Side-chain changes in an antibody Fv designed against a YlxR family protein

The site on this YlxR family protein from Micrococcales poses a problem of charge. Arginines crowd its strands and helices, beside a small nonpolar patch and a few acidic residues, so a binder must accommodate long, flexible cations while finding something to pack against. All structures and outcomes described here come from computation, and none is measured.

Target sequence: MRTCVGCRRRDSQSNLLRVVRTSSGRLQADVRHCMPGRGAWLHPDRACLASALRRGGFSRSFRGEADASGLEDQIMFDAPAVSVGNNAREQPESRSDT

Starting Fv: VH: QVQLQQPGTDLVKPGASVKLSCKASGYISKYAFLHWVKQRPGQGLEWIGNILPYYGDTNQNEKFKNKATLTVDKSSSTAYMHLSSLTSEDSAVYYCAIDEDLLDYWGQGTTLTVSS VL: DIVMTQSQKFMSTSVGDRVSVTCKASQNIEIDVAWYQQKPGQSPKALIYSANKRQSGVPDRFTGSGSGTDFTLTISDVQSEDLTEYFCEQVFLPPDTFGGGTKLEIK

Numbering is sequential along each chain. Binder residues are marked heavy-chain or light-chain, and all others belong to the target. Initially, heavy-chain CDR-H1 and CDR-H2 cover the helical residues Arg46, Ala47, Ala50, Leu53 and Glu72, while light-chain CDR-L1 and CDR-L3 meet Arg8, Arg9, Arg55 and Arg60. Each candidate is compared with the parent sequence, the best design up to that point.

The first candidate, heavy-chain Tyr31→Leu, replaces a CDR-H1 residue that packs against Ala50, Leu53 and Glu72 and hydrogen-bonds to Glu72. The calculation disfavors it. No reliable binding arrangement emerges, probably because leucine offers neither the broad ring nor the hydroxyl that let tyrosine serve both nonpolar and acidic neighbors.

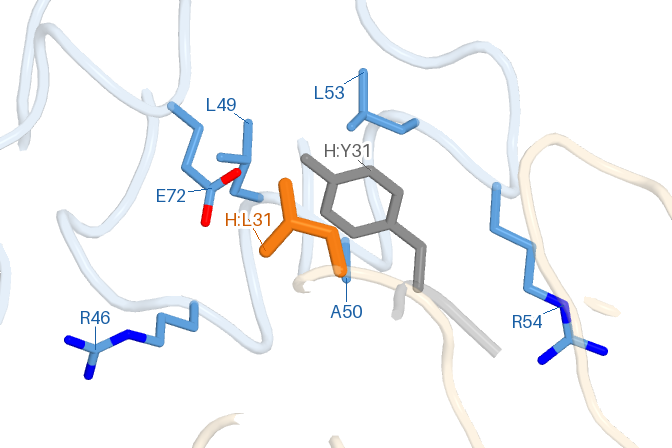
Heavy-chain Tyr31→Leu near Ala50, Leu53 and Glu72, with the old side chain gray, the new one orange and target residues blue. Throughout, dashed lines are the polar contacts of just the one model drawn; the description keeps to bonds found in a majority of the models.

Light-chain Phe92→Trp enlarges a CDR-L3 ring that rests against Arg8, at a position with a backbone hydrogen bond to Arg55. This change is favored and enters the parent sequence. The Fv shifts, keeping the Arg8 contact but not the Arg55 bond. The larger, electron-rich indole plausibly makes a better surface for arginine.

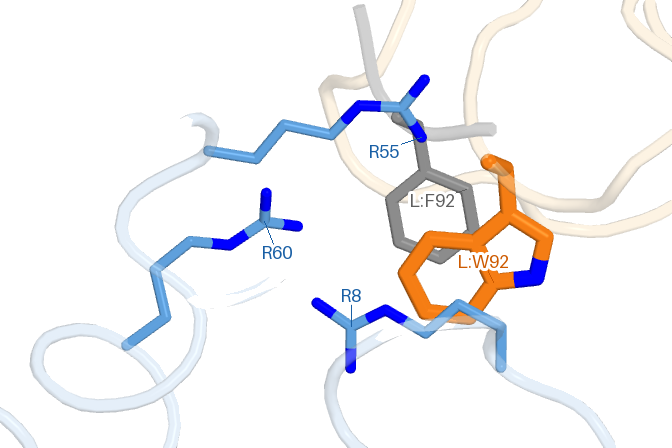
Light-chain Phe92→Trp with Arg8, Arg55 and Arg60.

Heavy-chain Tyr31→Ile is paired with light-chain Leu93→Phe. The tyrosine contacts Ala50, Leu53 and Glu72, and the CDR-L3 leucine lies against Arg8 and Arg9. The pair is disfavored, and the complex cannot be modelled with confidence. Losing the tyrosine could suffice, as it does with leucine, although the phenylalanine's share is unknown.

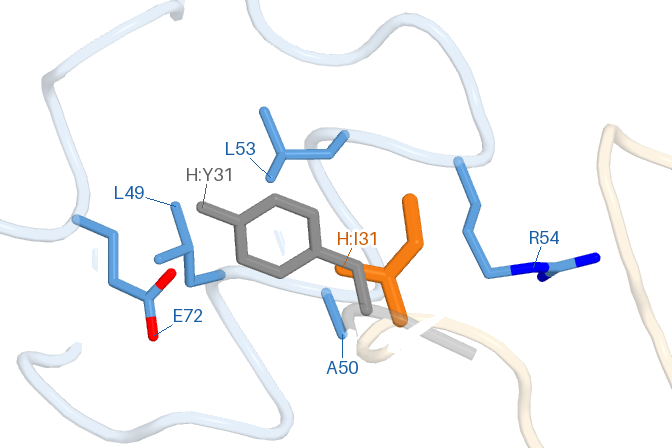
Heavy-chain Tyr31→Ile beside Ala50, Leu53 and Glu72.

Another candidate joins heavy-chain Leu102→Val, at a CDR-H3 residue that grazes Arg54, with light-chain Leu93→Tyr, at the contact with Arg8 and Arg9. The calculation is indifferent, and the parent sequence stays. In a shifted complex, the valine has no steady partner, the tyrosine packs against both arginines, and light-chain Trp92 gains a backbone hydrogen bond to Arg55. Light-chain position 93 apparently has room for a ring.

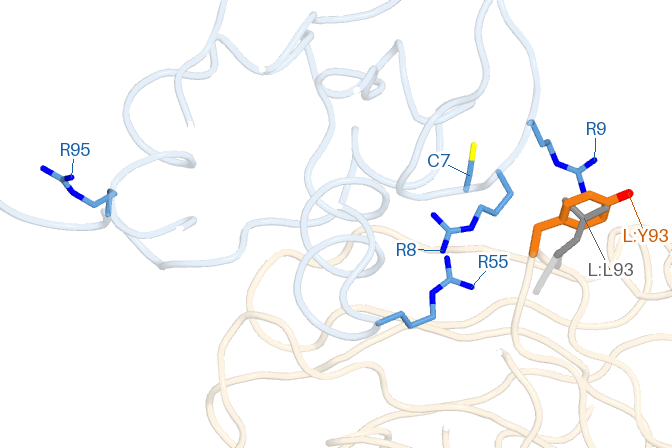
Light-chain Leu93→Tyr with Arg8, Arg9 and nearby target residues.

Heavy-chain Tyr55→Ser and light-chain Asp32→Leu are tested together. The CDR-H2 tyrosine leans on Arg46 and hydrogen-bonds to Glu72, while the CDR-L1 aspartate forms a salt bridge with Arg60. This candidate is disfavored by the calculation, which finds no dependable placement for it. Serine is probably too short to replace the tyrosine, and leucine cannot pair with a charge, so either loss could be responsible.

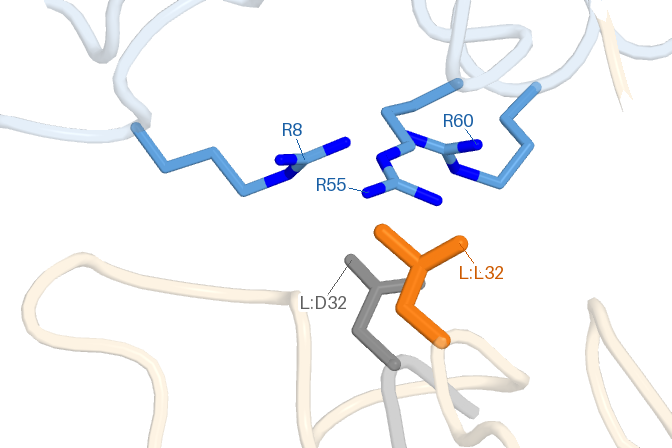
Light-chain Asp32→Leu among Arg8, Arg55 and Arg60.

In CDR-L3, light-chain Pro94→Glu accompanies light-chain Asp96→Tyr. The proline has a backbone hydrogen bond to Arg9, and the aspartate only brushes Arg55. The calculation favors the combination, and both changes are carried forward. The Fv moves, yet these contacts remain much the same and do not explain the gain. An acid near Arg9 or a more flexible loop may contribute.

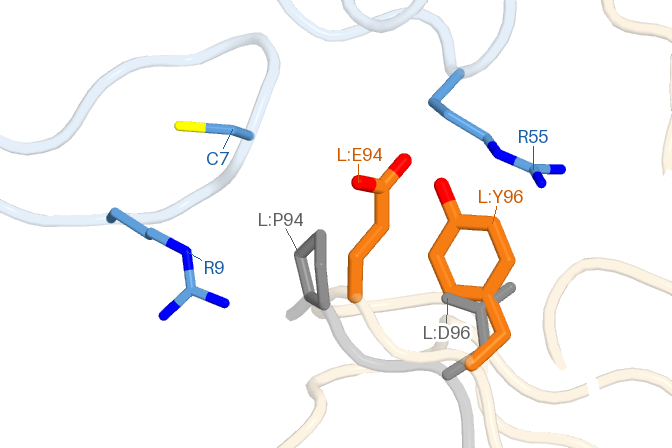
Light-chain Pro94→Glu and Asp96→Tyr with Cys7, Arg9 and Arg55.

Heavy-chain Asp57→Asn alters a CDR-H2 residue packed against Arg46, and light-chain Val91→Asp alters a CDR-L3 residue packed against Arg55. Together they are favored and join the parent sequence. As the Fv resettles, the asparagine hydrogen-bonds to Asp45, the new aspartate has a backbone hydrogen bond to Arg55, and light-chain Trp92 gains one to Arg8. Removing an acid near Asp45 and adding one near Arg55 both make electrostatic sense, but their effects cannot be separated.

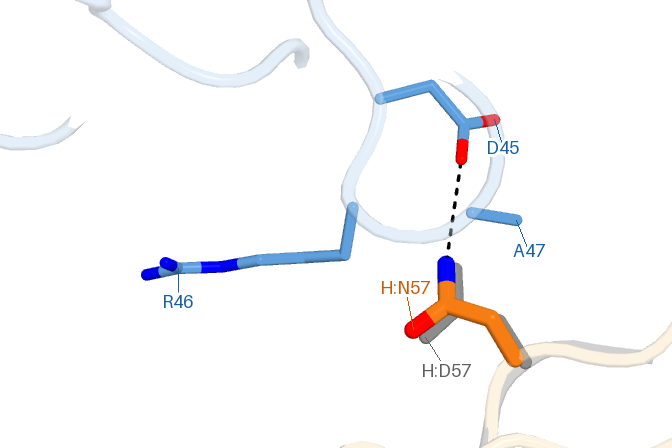
Heavy-chain Asp57→Asn near Asp45, Arg46 and Ala47, with the old binder superimposed on the new pose.

Heavy-chain Glu100→Lys and Leu102→Ser replace two CDR-H3 residues that make only glancing contact with Arg54. The pair is favored by the calculation, and both are retained. After a shift, the lysine still just reaches Arg54 and the serine has no lasting target contact. These contacts do not account for the result, which is unexpected for an added positive charge near arginine.

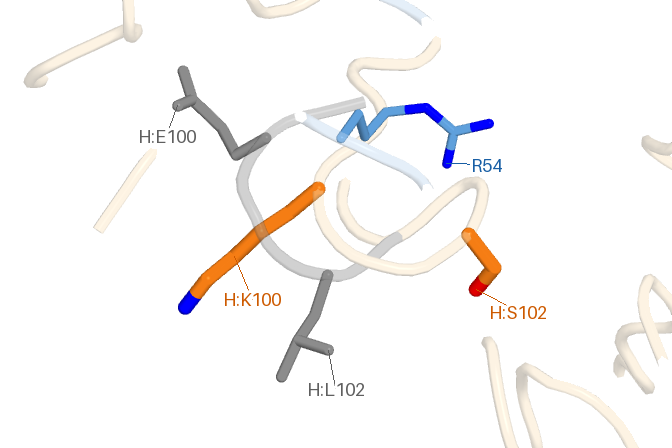
Heavy-chain Glu100→Lys and Leu102→Ser beside Arg54.

Light-chain Tyr96→Ile removes a residue that, in the current parent sequence, hydrogen-bonds to Arg55. The calculation shows no clear preference, so tyrosine remains. The isoleucine finds no steady partner, and the repositioned Fv loses the packing of light-chain Leu93 on Arg9. The tyrosine's hydrogen bond therefore seems dispensable.

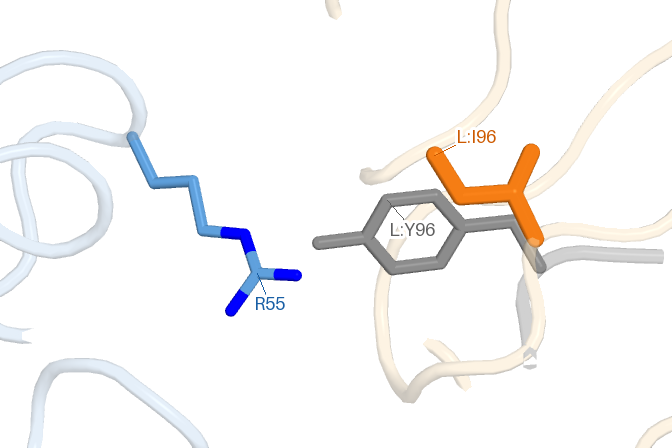
Light-chain Tyr96→Ile beside Arg55.

Heavy-chain Lys30→Arg exchanges the CDR-H1 cation that forms a salt bridge with Glu72. The result is essentially a tie, and lysine is kept. Arginine makes the same bridge despite some movement of the Fv, suggesting that either cation suits this acid.

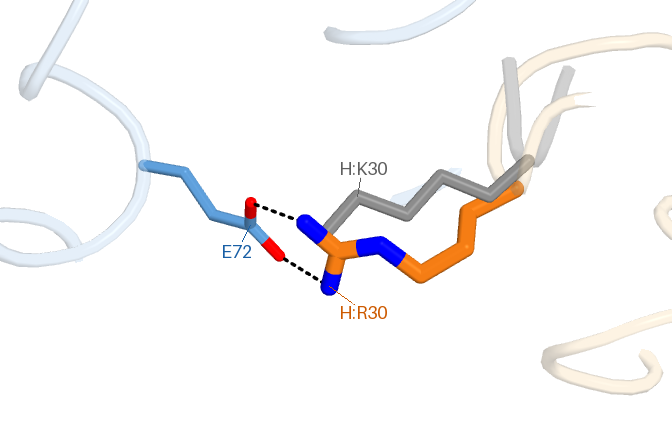
Heavy-chain Lys30→Arg with Glu72.

Light-chain Ile31→Leu reshapes a CDR-L1 side chain that scarcely reaches Arg60. It is neither favored nor disfavored, and is not adopted. The Fv shifts and the leucine makes no consistent target contact, as might be expected at the rim of an interface.

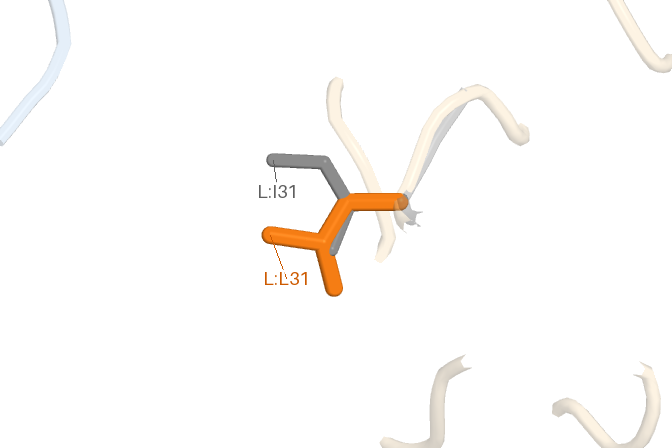
Light-chain Ile31→Leu, with the old binder superimposed on the new pose and no target residue near enough to draw.

Heavy-chain Tyr55→Glu is combined with light-chain Asp32→Tyr. The original tyrosine contacts Arg46 and Glu72, and the aspartate now bridges both Arg8 and Arg60. The calculation strongly disfavors this candidate. The glutamate packs and pairs with Arg46 but has no bond to Glu72, while the new tyrosine merely packs against Arg60. The Fv moves, gaining contacts that include a salt bridge from light-chain Glu89 to Arg55, but light-chain Asp91 loses its bond to Arg55, and light-chain Leu93 and Glu94 lose their hold on Arg9. The new ion pairs apparently cannot compensate for the disrupted network.

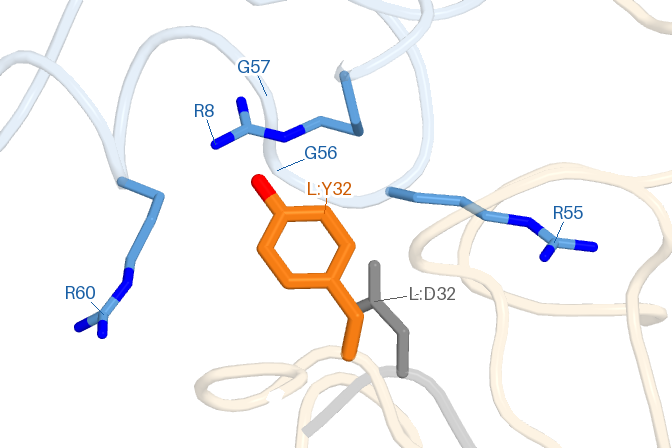
Light-chain Asp32→Tyr among Arg8, Arg55 and Arg60.

Heavy-chain Leu52→Arg comes with light-chain Glu30→Lys. The CDR-H2 leucine sits against Arg46, Ala47 and Ala50, and the CDR-L1 glutamate forms a salt bridge with Arg60. These changes are heavily disfavored, and no trustworthy complex results. Each puts a cation beside a target arginine, one at a nonpolar contact and one in place of an ion pair, so repulsion is a likely cause at either position.

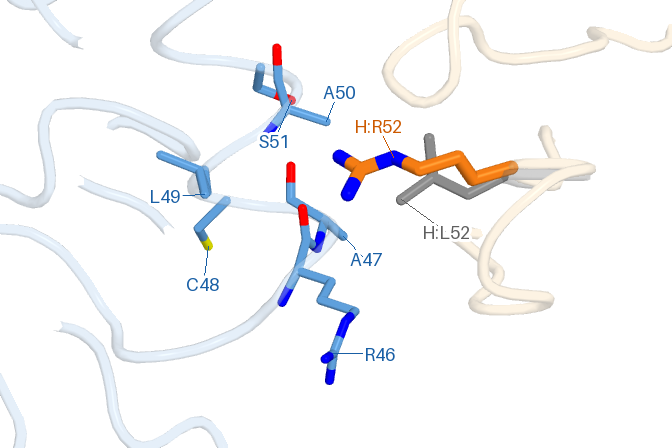
Heavy-chain Leu52→Arg near Arg46, Ala47 and Ala50, with the variant superimposed on the earlier design's pose.

Heavy-chain Tyr31→Val and light-chain Asp32→Gly shorten the residues that contact Ala50, Leu53 and Glu72 on one side and Arg8 and Arg60 on the other. The candidate is disfavored by a wide margin. In the shifted complex, valine packs only on Ala50 and has a backbone hydrogen bond to Arg54, glycine holds no steady contact, and heavy-chain Lys30 loses its bridge to Glu72. Both sides of the interface probably suffer.

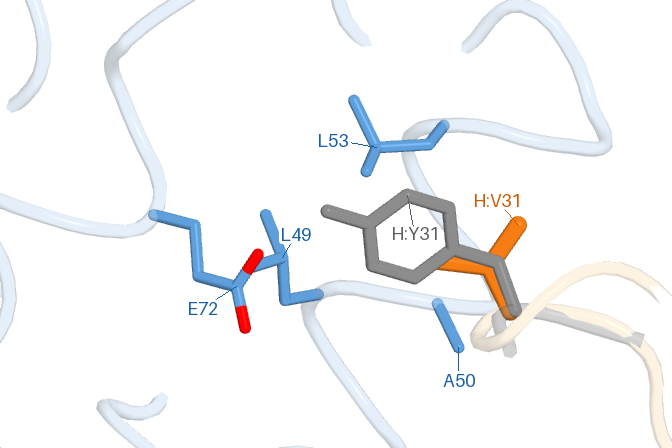
Heavy-chain Tyr31→Val with Leu49, Ala50, Leu53 and Glu72.

Heavy-chain Asp101→Leu, at a CDR-H3 residue marginally in contact with Arg54, is tested with light-chain Tyr96→Phe, which removes the hydroxyl from a hydrogen-bond partner of Arg55. The calculation rates the pair level with the parent sequence, which stands. With the Fv shifted, the leucine has backbone hydrogen bonds to Arg54 and Arg95, and the phenylalanine only skims Arg55. The effects may cancel, or both may be small.

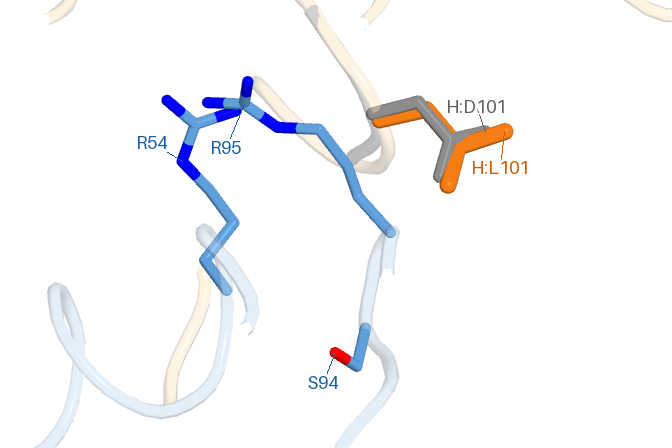
Heavy-chain Asp101→Leu near Arg54, Ser94 and Arg95, with the old binder superimposed on the new pose.

The best design overall carries heavy-chain Asp57→Asn, Glu100→Lys and Leu102→Ser, and light-chain Val91→Asp, Phe92→Trp, Pro94→Glu and Asp96→Tyr. The calculation strongly favors it over the starting Fv and models its interface confidently, including a salt bridge from heavy-chain Asp99 to Arg54. Whether it actually binds is unknown.

Final Fv: VH: QVQLQQPGTDLVKPGASVKLSCKASGYISKYAFLHWVKQRPGQGLEWIGNILPYYGNTNQNEKFKNKATLTVDKSSSTAYMHLSSLTSEDSAVYYCAIDKDSLDYWGQGTTLTVSS VL: DIVMTQSQKFMSTSVGDRVSVTCKASQNIEIDVAWYQQKPGQSPKALIYSANKRQSGVPDRFTGSGSGTDFTLTISDVQSEDLTEYFCEQDWLEPYTFGGGTKLEIK

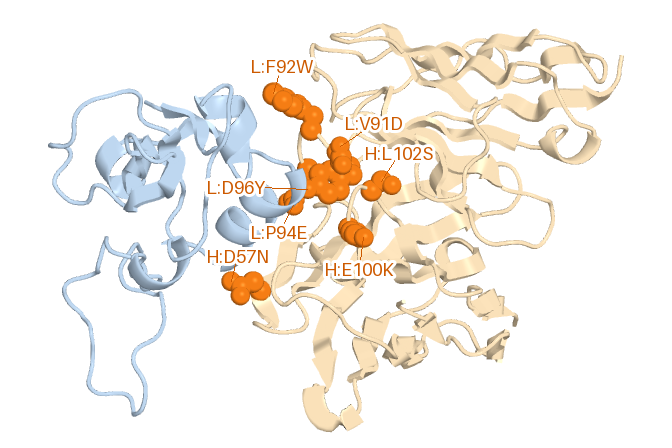
The whole final complex, with the target pale blue, the binder pale orange and side chains that differ from the start as orange spheres.

On the helical patch, the predictions favor heavy-chain Tyr31, whose ring and hydroxyl span Ala50, Leu53 and Glu72, with either lysine or arginine at heavy-chain position 30. Nonpolar heavy-chain Leu52 and the untested Phe33 cover the alanines, heavy-chain Tyr55 links Arg46 to Glu72, and neutral heavy-chain Asn57 meets Asp45. On the arginine-rich side, they favor tryptophan at light-chain position 92 against Arg8, acids at light-chain positions 30, 32, 91 and 94, and a bulky packing residue at light-chain position 93. Apart from heavy-chain Tyr31 and light-chain Trp92, these preferences rest on paired changes or modelled contacts, and light-chain positions 31 and 96 appear tolerant. The predictions argue against aliphatic replacements for heavy-chain Tyr31 and, less separably, against giving up heavy-chain Tyr55 or light-chain Asp32, or placing cations at heavy-chain position 52 and light-chain position 30, directly facing the target's arginines.